Q: A tryptophan sits in a long loop of the target, the Bacteriophage T5 Orf172 DNA-binding domain-containing protein from Gammaproteobacteria. How does the helical minibinder meet it?

The target sequence: MDSEVRKCKCGRFVADIYHDDGDFYFTTEHFDYRPKAEQWAEDWCNWANRVADGGVDSIYYIIQVPDTWAGPAVDAHPYHGLFVKIGRSKNVIQRLKNLQTGTYGDLVIHALEPGGSEREAELHKQFASLRRQGEWFSCSQSLAEHMFDTWKKYKMLPPEHQQKVLMLCERSIAYRKVREILGKAPDTVNPSLEEDWHGSFFVDLVYSSLAKSGK

The starting binder: MEEFSIDKAIEYTKKVKEFLEKKGEKFGFTPEQVKALVEYVEKTIEALEKLKESGNVEGAKKLVKVFWLSLIFVAFALLSKEEFFSFFRELLK

Predicted structure:
Amino acid sequence: MDSEVRKCKCGRFVADIYHDDGDFYFTTEHFDYRPKAEQWAEDWCNWANRVADGGVDSIYYIIQVPDTWAGPAVDAHPYHGLFVKIGRSKNVIQRLKNLQTGTYGDLVIHALEPGGSEREAELHKQFASLRRQGEWFSCSQSLAEHMFDTWKKYKMLPPEHQQKVLMLCERSIAYRKVREILGKAPDTVNPSLEEDWHGSFFVDLVYSSLAKSGK
Amino acid sequence: MEEFSIDKAIEYTKKVKEFLEKKGEKFGFTPEQVKALVEYVEKTIEALEKLKESGNVEGAKKLVKVFWLSLIFVAFALLSKEEFFSFFRELLK
């Protein structure tokens, strides 16, 4: 991950974040001063590169769906009735693999941020009234909005999208297949029960949209 | 508290398709994103119809859950906070 700082039309500063192959990834929030944009982008790139290696504490937000959930209710927000795990891991990718065991469908981390035990404790305190059991919280409007704010700030992709970042380091067969689908209509996707196309579609649509929106 | 119905799931999924076609760009999706989303919804409908023909109610329940999660996650990644909640508020009326 590399960055480039530029001055916006508004007179404030942003950093454009690039993958190691030179593909654009995203543009940061606005900063009043160039050195702040530079420092934030450097810290972000250091974090993002180490997340791929499994050597840095990160906070994760994982949506978990009750067995009885059959989609959002009328006049409710889309997360009503769902639960969020707010946790910490030095190896988020391995944690996700462990948590996927026994769940149906491809569940994706909803947001990531840098942070360790102190940040985790802070978040558990902030959302304490939503706690149901252990590290699981009811996904109220306020927690959903917090996850959006986290996503907008850090733009760290869900695990399937992190395979693109890992491809910069070690090349993933799964990401090659996803890119082929994006370049051509998926003419071999079985619509009956082979549900890999749900995960592939999500990764492809989000990835290509992020690559375009930064410019 | 209704029991799950594949016919109702298909009907509602078709309504989601129409909503995306008519209003997807209004809520912040690009034309290319709307097209991709509509294609995804069409494949979901086709799969639900095949599951109905085979009488596979449990498969249909699973597909509906995955469909909604996928739609929510895609919208979360692509839309602003205001656009996201606006989109679902209108969709879920």

A: The binder's third helix lies against that residue, target Trp69. Its fourth helix reaches target Pro78 and Phe148, and its second meets target Trp197 and Leu205. All structures and binding effects here are computed, with none measured. Each mutant is built on the reference, the best design so far.

Q: What do the binder mutations Glu46→Pro, Ala77→Arg, Leu79→Arg and Leu92→Glu do?

A: Glu46 has no steady contact, Ala77 touches target Val206, and the backbones of Leu79 and Leu92 hydrogen-bond to target Lys152 and Asp75. Predicted affinity falls sharply. Arg77 reaches target His110, Trp151 and Met156, but the binder shifts and both backbone bonds vanish. Bulky arginines and a mid-helix proline could each contribute.

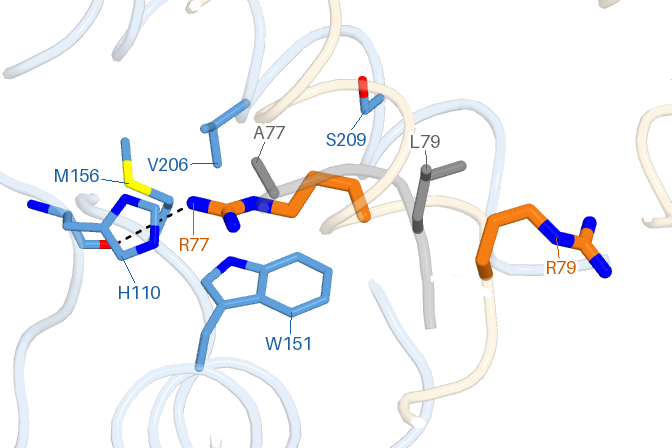
Ala77→Arg and Leu79→Arg near target His110, Trp151 and Val206, with old side chains gray, new ones orange and target residues blue. In every panel, a dashed line is a polar contact in that particular model; the text counts only contacts that most of the models share.

Q: And Ser70→Thr, Leu79→Trp, Phe84→Gln and Phe85→Leu?

A: Ser70 grazes target Phe202, Leu79 bonds to target Lys152, and both phenylalanines contact target Pro78 and Phe148. This mutant is far less likely to bind, by the model, and has no reliable placement. Removing both rings plausibly strips away a hydrophobic anchor.

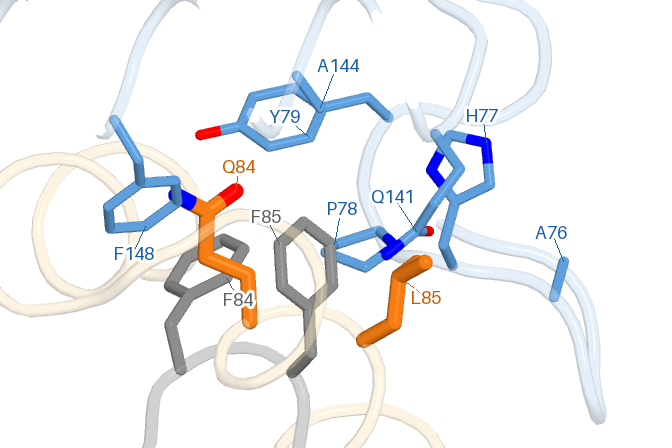
Phe85→Leu and Phe84→Gln, overlaid on the reference pose, near target Pro78, Tyr79 and Phe148.

Q: How about Tyr40→Phe, Ala47→Ser, Lys50→Arg and Lys93→Ala?

A: Tyr40 rests against target Trp197, His198 and Phe201 and hydrogen-bonds to the histidine. The others make little or no contact. Predicted affinity is about unchanged, so the reference stays. Phe40 touches target Trp197 and Phe202 without that bond, suggesting the hydroxyl is dispensable.

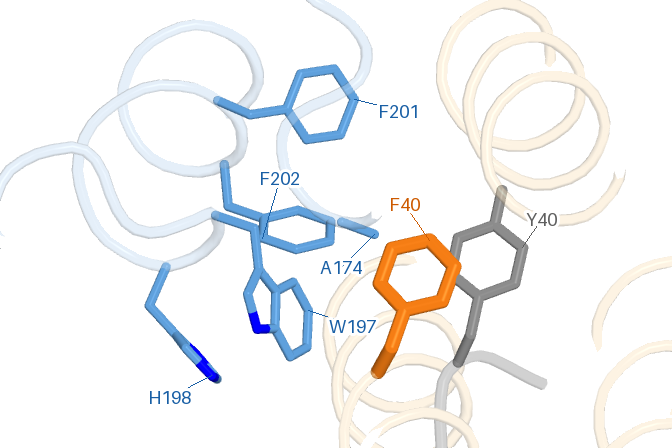
Tyr40→Phe beside target Trp197, His198, Phe201 and Phe202.

Q: What about Tyr40→Gly with Leu79→Met?

A: These replace the ring beside target Trp197 and the leucine bonded to target Lys152. The mutant is predicted to bind about equally well and is not kept. The binder moves, Gly40 and Met79 only skim the surface, and binder Phe67 finds target Phe202, perhaps compensating. Even the ring at position 40 appears optional.

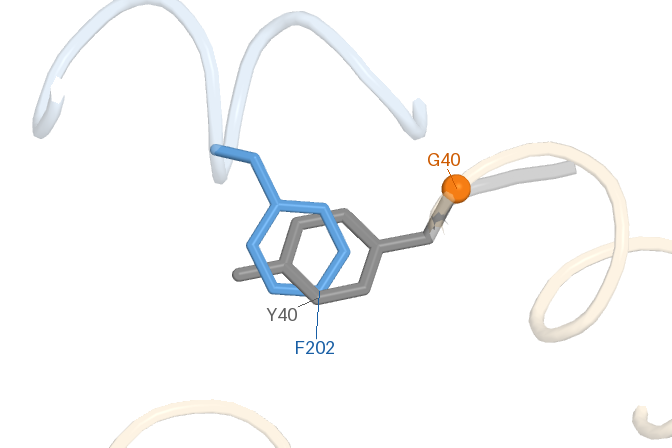
Tyr40→Gly near target Phe202, with the old binder overlaid on the new pose.

Q: What comes of Ala47→Glu, Val66→Ser, Lys81→Pro and Phe84→Tyr?

A: Ala47 lacks a steady partner and Val66 brushes target His198. Lys81 forms a salt bridge with target Asp149, while Phe84 nestles against target Pro78, Tyr79 and Phe148. The mutant is expected to be a weaker binder. Tyr84 retains that packing and adds a hydrogen bond to target Tyr79, but Pro81 cannot form the salt bridge, a possible cause.

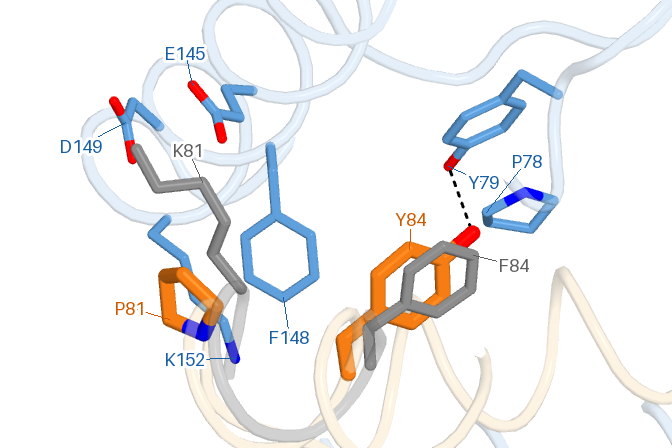
Phe84→Tyr and Lys81→Pro near target Tyr79, Phe148 and Asp149.

Q: And Ala36→Tyr, Lys43→Met, Ile72→Tyr and Phe84→Val?

A: Ala36 and Lys43 contact the target's Trp197–Leu205 stretch, and Ile72 meets target Trp69, Pro78 and Tyr79, sharing the latter pair with Phe84. Predicted affinity falls. In a shifted pose, Tyr36 and Met43 have no stable contacts, Tyr72 bonds to the backbone of target Pro78, and Val84 retains only target Phe148. Valine is probably too short to fill the space the ring leaves.

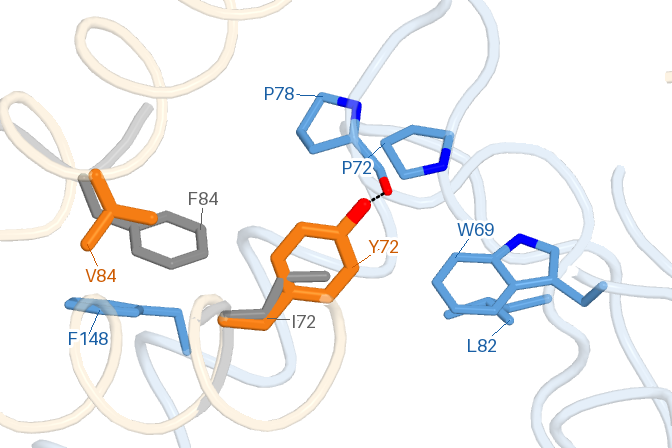
Ile72→Tyr and Phe84→Val near target Trp69, Pro78 and Phe148, with the old binder overlaid on the new pose.

Q: How do Leu69→Gln, Phe73→Tyr, Leu79→Glu and Phe84→Val fare?

A: Leu69 lies against target Val65 and Trp69, Phe73 against target Val108, Leu79 by target Lys152, and Phe84 by target Pro78. The mutant is predicted to bind much worse. The model cannot place it with confidence, perhaps because polar groups land on greasy surfaces while position 84 shrinks.

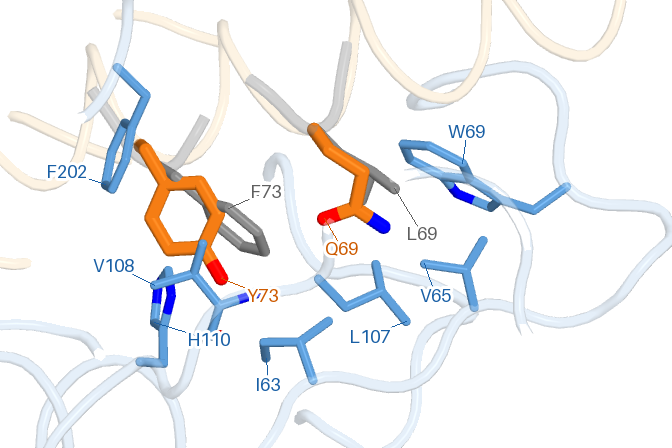
Phe73→Tyr and Leu69→Gln, overlaid on the reference pose, near target Val65, Trp69 and Val108.

Q: What happens with Ala47→Lys and Phe84→Glu?

A: Ala47 has no lasting contact, whereas Phe84 sits among target Pro78, Tyr79 and Phe148. Predicted affinity drops steeply, and no dependable pose emerges. Position 84 is the likelier cause, since burying a carboxylate among nonpolar rings is costly.

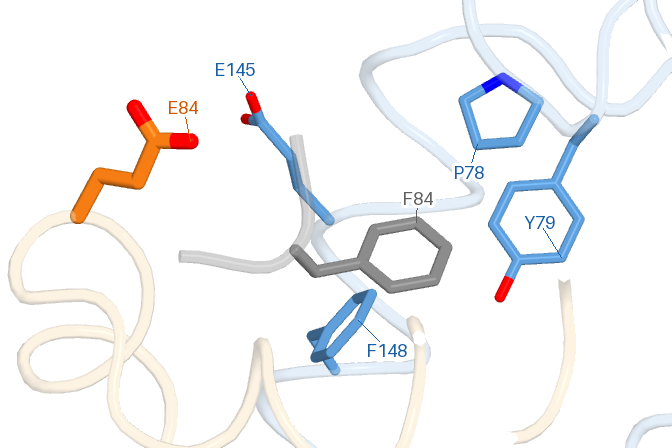
Phe84→Glu, overlaid on the reference pose, among target Pro78, Tyr79, Glu145 and Phe148.

Q: And Val74→Thr with Phe88→Trp?

A: Val74 touches target Phe202, and Phe88 touches target Pro78. This mutant is expected to be a stronger binder and becomes the reference, carrying both mutations forward. Thr74 meets target Leu205, Trp88 stays on target Pro78, and binder Lys65 gains a hydrogen bond to the backbone of target Val65. The broader indole may cover the proline better, though neither mutation is tested alone.

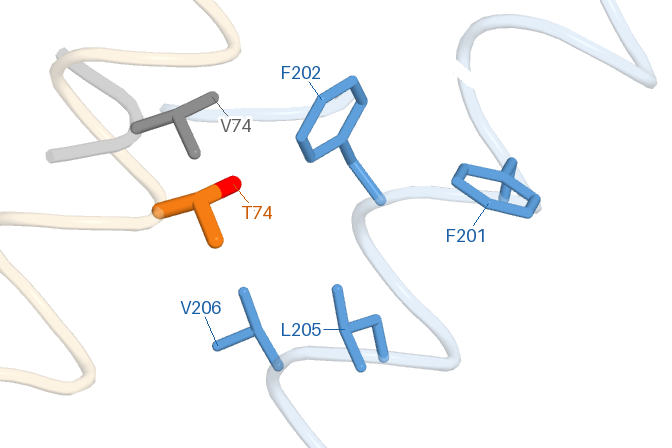
Val74→Thr near target Phe202, Leu205 and Val206.

Q: What do Phe73→Ile and Phe84→Asn do?

A: In this reference, Phe73 contacts target Val108, His110 and Glu170, and Phe84 keeps its usual partners. The mutant is less likely to bind, by the model. Ile73 touches target Val108 and Phe202, while Asn84 lets go of target Pro78 and Tyr79. Smaller side chains presumably leave both sites underfilled.

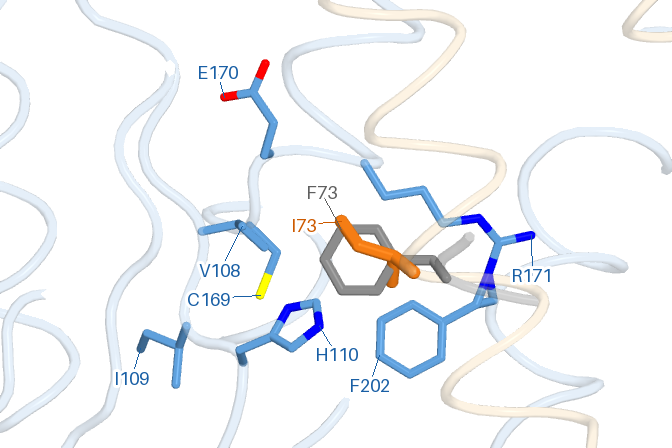
Phe73→Ile near target Val108, His110, Glu170 and Phe202.

Q: How about Lys50→Gln and Lys62→Glu?

A: Lys50 has no steady partner, and Lys62 leans on target Ile181. The pair is predicted to bind worse. Gln50 grazes target Leu182 and Glu62 still touches target Ile181, so local contacts explain little. Elsewhere, binder Lys65 loses its bonds to the backbone of target Val65 and Pro66.

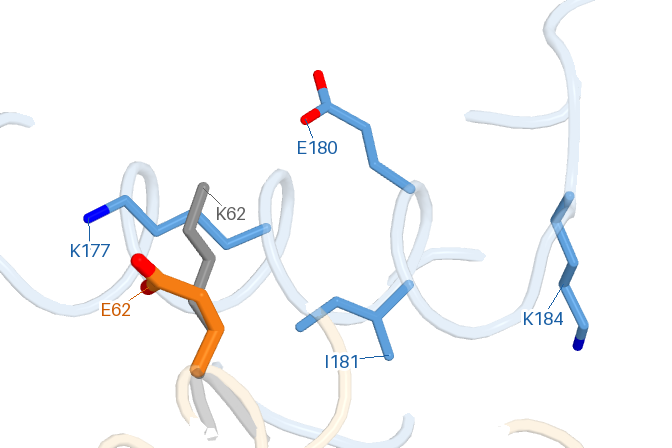
Lys62→Glu near target Lys177, Glu180, Ile181 and Lys184.

Q: And Leu78→Tyr with Lys81→Ser?

A: Leu78 touches target Ser209, and Lys81 lies along target Glu145 and Phe148 while pairing with target Asp149. A far weaker binder is expected. The pose changes, Tyr78 finds no stable partner, and Ser81 keeps only target Phe148. Serine lacks the reach and charge that seem to suit this acidic spot.

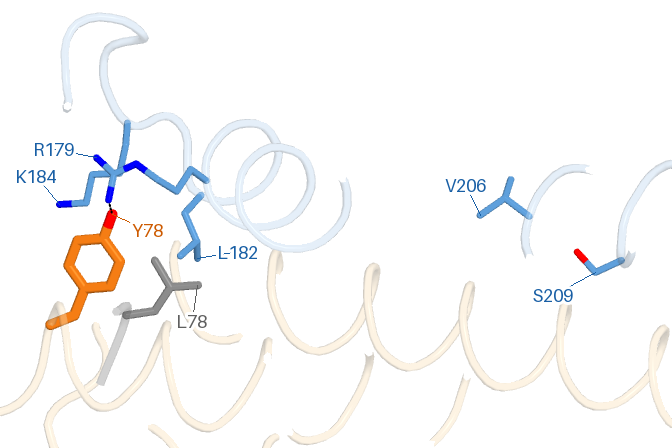
Leu78→Tyr with target Leu182, Val206 and Ser209.

Q: What follows from Leu69→Ile, Phe73→Met, Lys81→Pro and Leu92→Lys?

A: Leu69 contacts target Val65, Trp69 and Ile173, and Phe73 target Val108, His110 and Glu170. Lys81 and the Leu92 backbone both engage aspartates, target Asp149 and Asp75. Predicted affinity falls a long way. Ile69 keeps only target Val65, Met73 loses target Glu170, and both aspartate links disappear, although Lys92 bonds to the backbone of target Pro72. The losses probably add up.

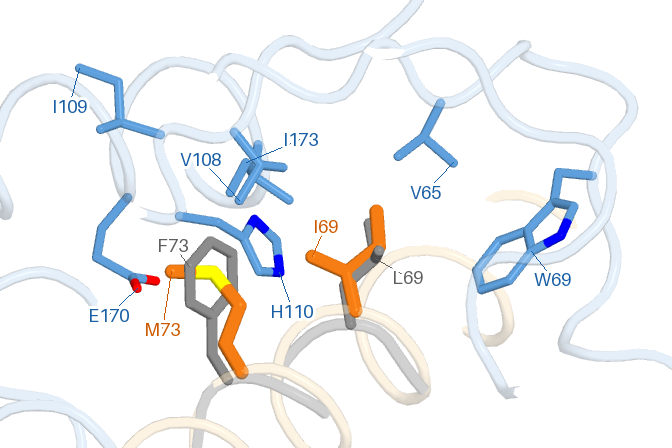
Phe73→Met and Leu69→Ile near target Val65, Trp69, Val108 and His110.

Q: What about Gly59→Ile, Trp68→Glu, Ser70→Asn and Leu71→Ile?

A: Trp68 covers target Trp69, Gly71 and Pro72. Gly59 skims target Ile181, Ser70 touches target Phe202, and Leu71 has no steady contact. By the model, this mutant is much less likely to bind. Ile59 gains packing and Asn70 bonds to the backbone of target His198, but Glu68 scarcely reaches the loop. Losing the broad indole there plausibly outweighs those gains.

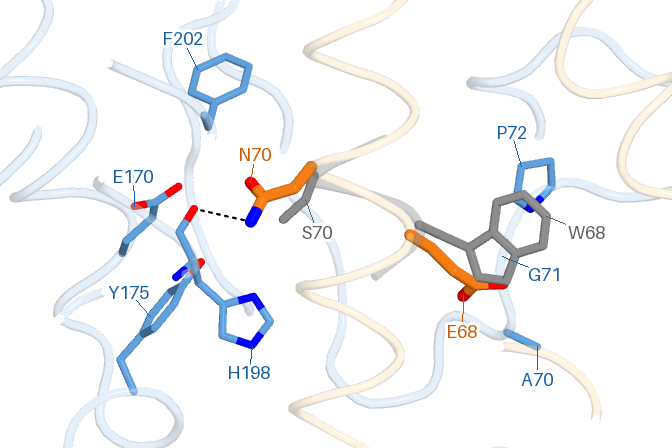
Trp68→Glu and Ser70→Asn near target Gly71, Pro72, His198 and Phe202.

Q: And Tyr12→Arg, Glu39→Asp, Lys50→Glu and Phe76→Ala?

A: Only Phe76 has steady contacts, with target His110, Met147, Phe148 and Trp151. Predicted affinity rises, and all these mutations pass into the new reference. Arg12 bonds to the backbone of target Pro72, and Glu50 touches target Leu182 and forms a salt bridge with target Lys184. Ala76 touches target Phe148 and bonds through its backbone to target Lys152, while Asp39 stays unengaged. The new polar links may help, as may a closer fit around alanine, but their effects cannot be separated.

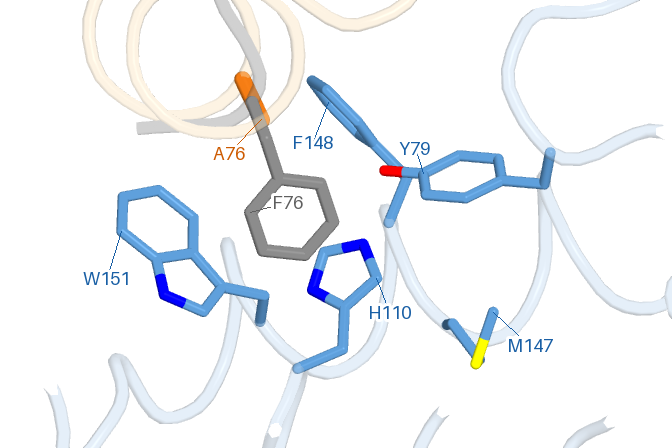
Phe76→Ala near target His110, Met147, Phe148 and Trp151.

Q: How do Ile72→Met and Phe85→Lys fare?

A: Ile72 meets target Trp69, Pro78 and Tyr79, and Phe85 lies along target Gln141, Ala144, Glu145 and Phe148. The mutant is predicted to bind far worse. The binder shifts, Met72 loses target Trp69, and Lys85 makes no lasting contact. Despite the nearby glutamate, that surface apparently prefers a ring to a charge.

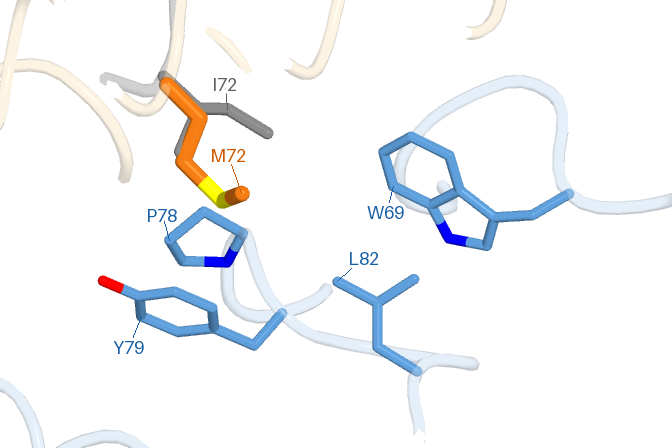
Ile72→Met near target Trp69, Pro78 and Tyr79.

Q: And Leu51→Phe, Ala77→Pro, Lys81→Ile and Leu92→Trp?

A: Leu51 touches target Leu182, and Ala77 target Trp151 and Val206. Lys81 now forms salt bridges with target Glu145 and Asp149, and Leu92 holds target Pro72 and Asp75. Predicted affinity falls heavily. Phe51 moves to target Val178, Ile81 cannot pair with the acids, and Trp92 only brushes target Asp75. Those lost links may be responsible, along with helix strain from Pro77.

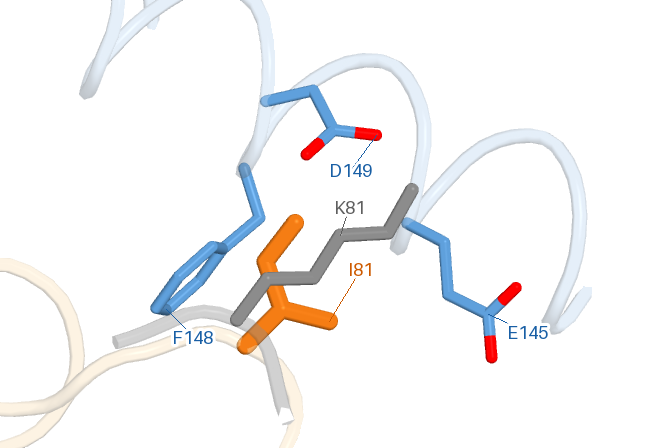
Lys81→Ile beside target Glu145, Phe148 and Asp149.

Q: Which design comes out best?

A: The one combining Val74→Thr and Phe88→Trp with Tyr12→Arg, Glu39→Asp, Lys50→Glu and Phe76→Ala. It is predicted to bind better than the start, with a confidently modelled interface.

Its sequence: MEEFSIDKAIERTKKVKEFLEKKGEKFGFTPEQVKALVDYVEKTIEALEELKESGNVEGAKKLVKVFWLSLIFTAAALLSKEEFFSFWRELLK

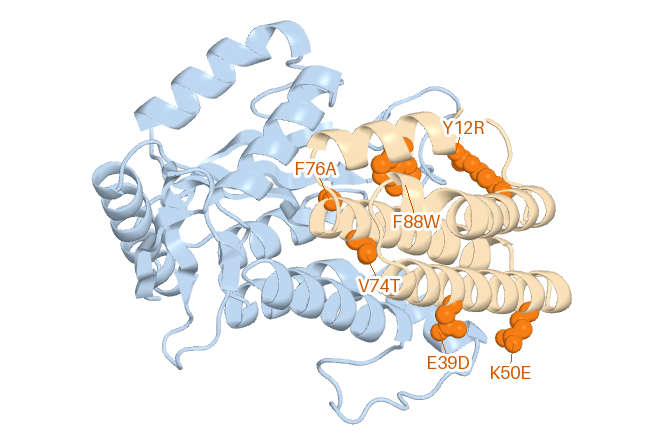
The whole final complex, with the target pale blue, the binder pale orange and side chains that differ from the start as orange spheres.

Q: What does this target want from a binder?

A: The predictions favor hydrophobic cover for the target loop from Trp69 to Tyr79, supplied by binder Trp68, Leu69, Ile72, Phe84, Trp88 and Leu92. They also favor binder Phe73 against target Val108 and His110, and Phe85 along target Ala144 and Phe148. Complementary charges appear useful around this core: binder Lys81 by target Glu145 and Asp149, and possibly Glu50 by target Lys184. Binder Arg12 reaching the loop's backbone may help too. Alanine suffices at binder positions 76 and 77, and position 40 is tolerant.

Because mutations come in groups, individual roles remain inferences. Still, the predictions argue against small or charged replacements for the aromatics at binder positions 68, 84 and 85, against removing the charge at 81, and against proline or arginine at 77.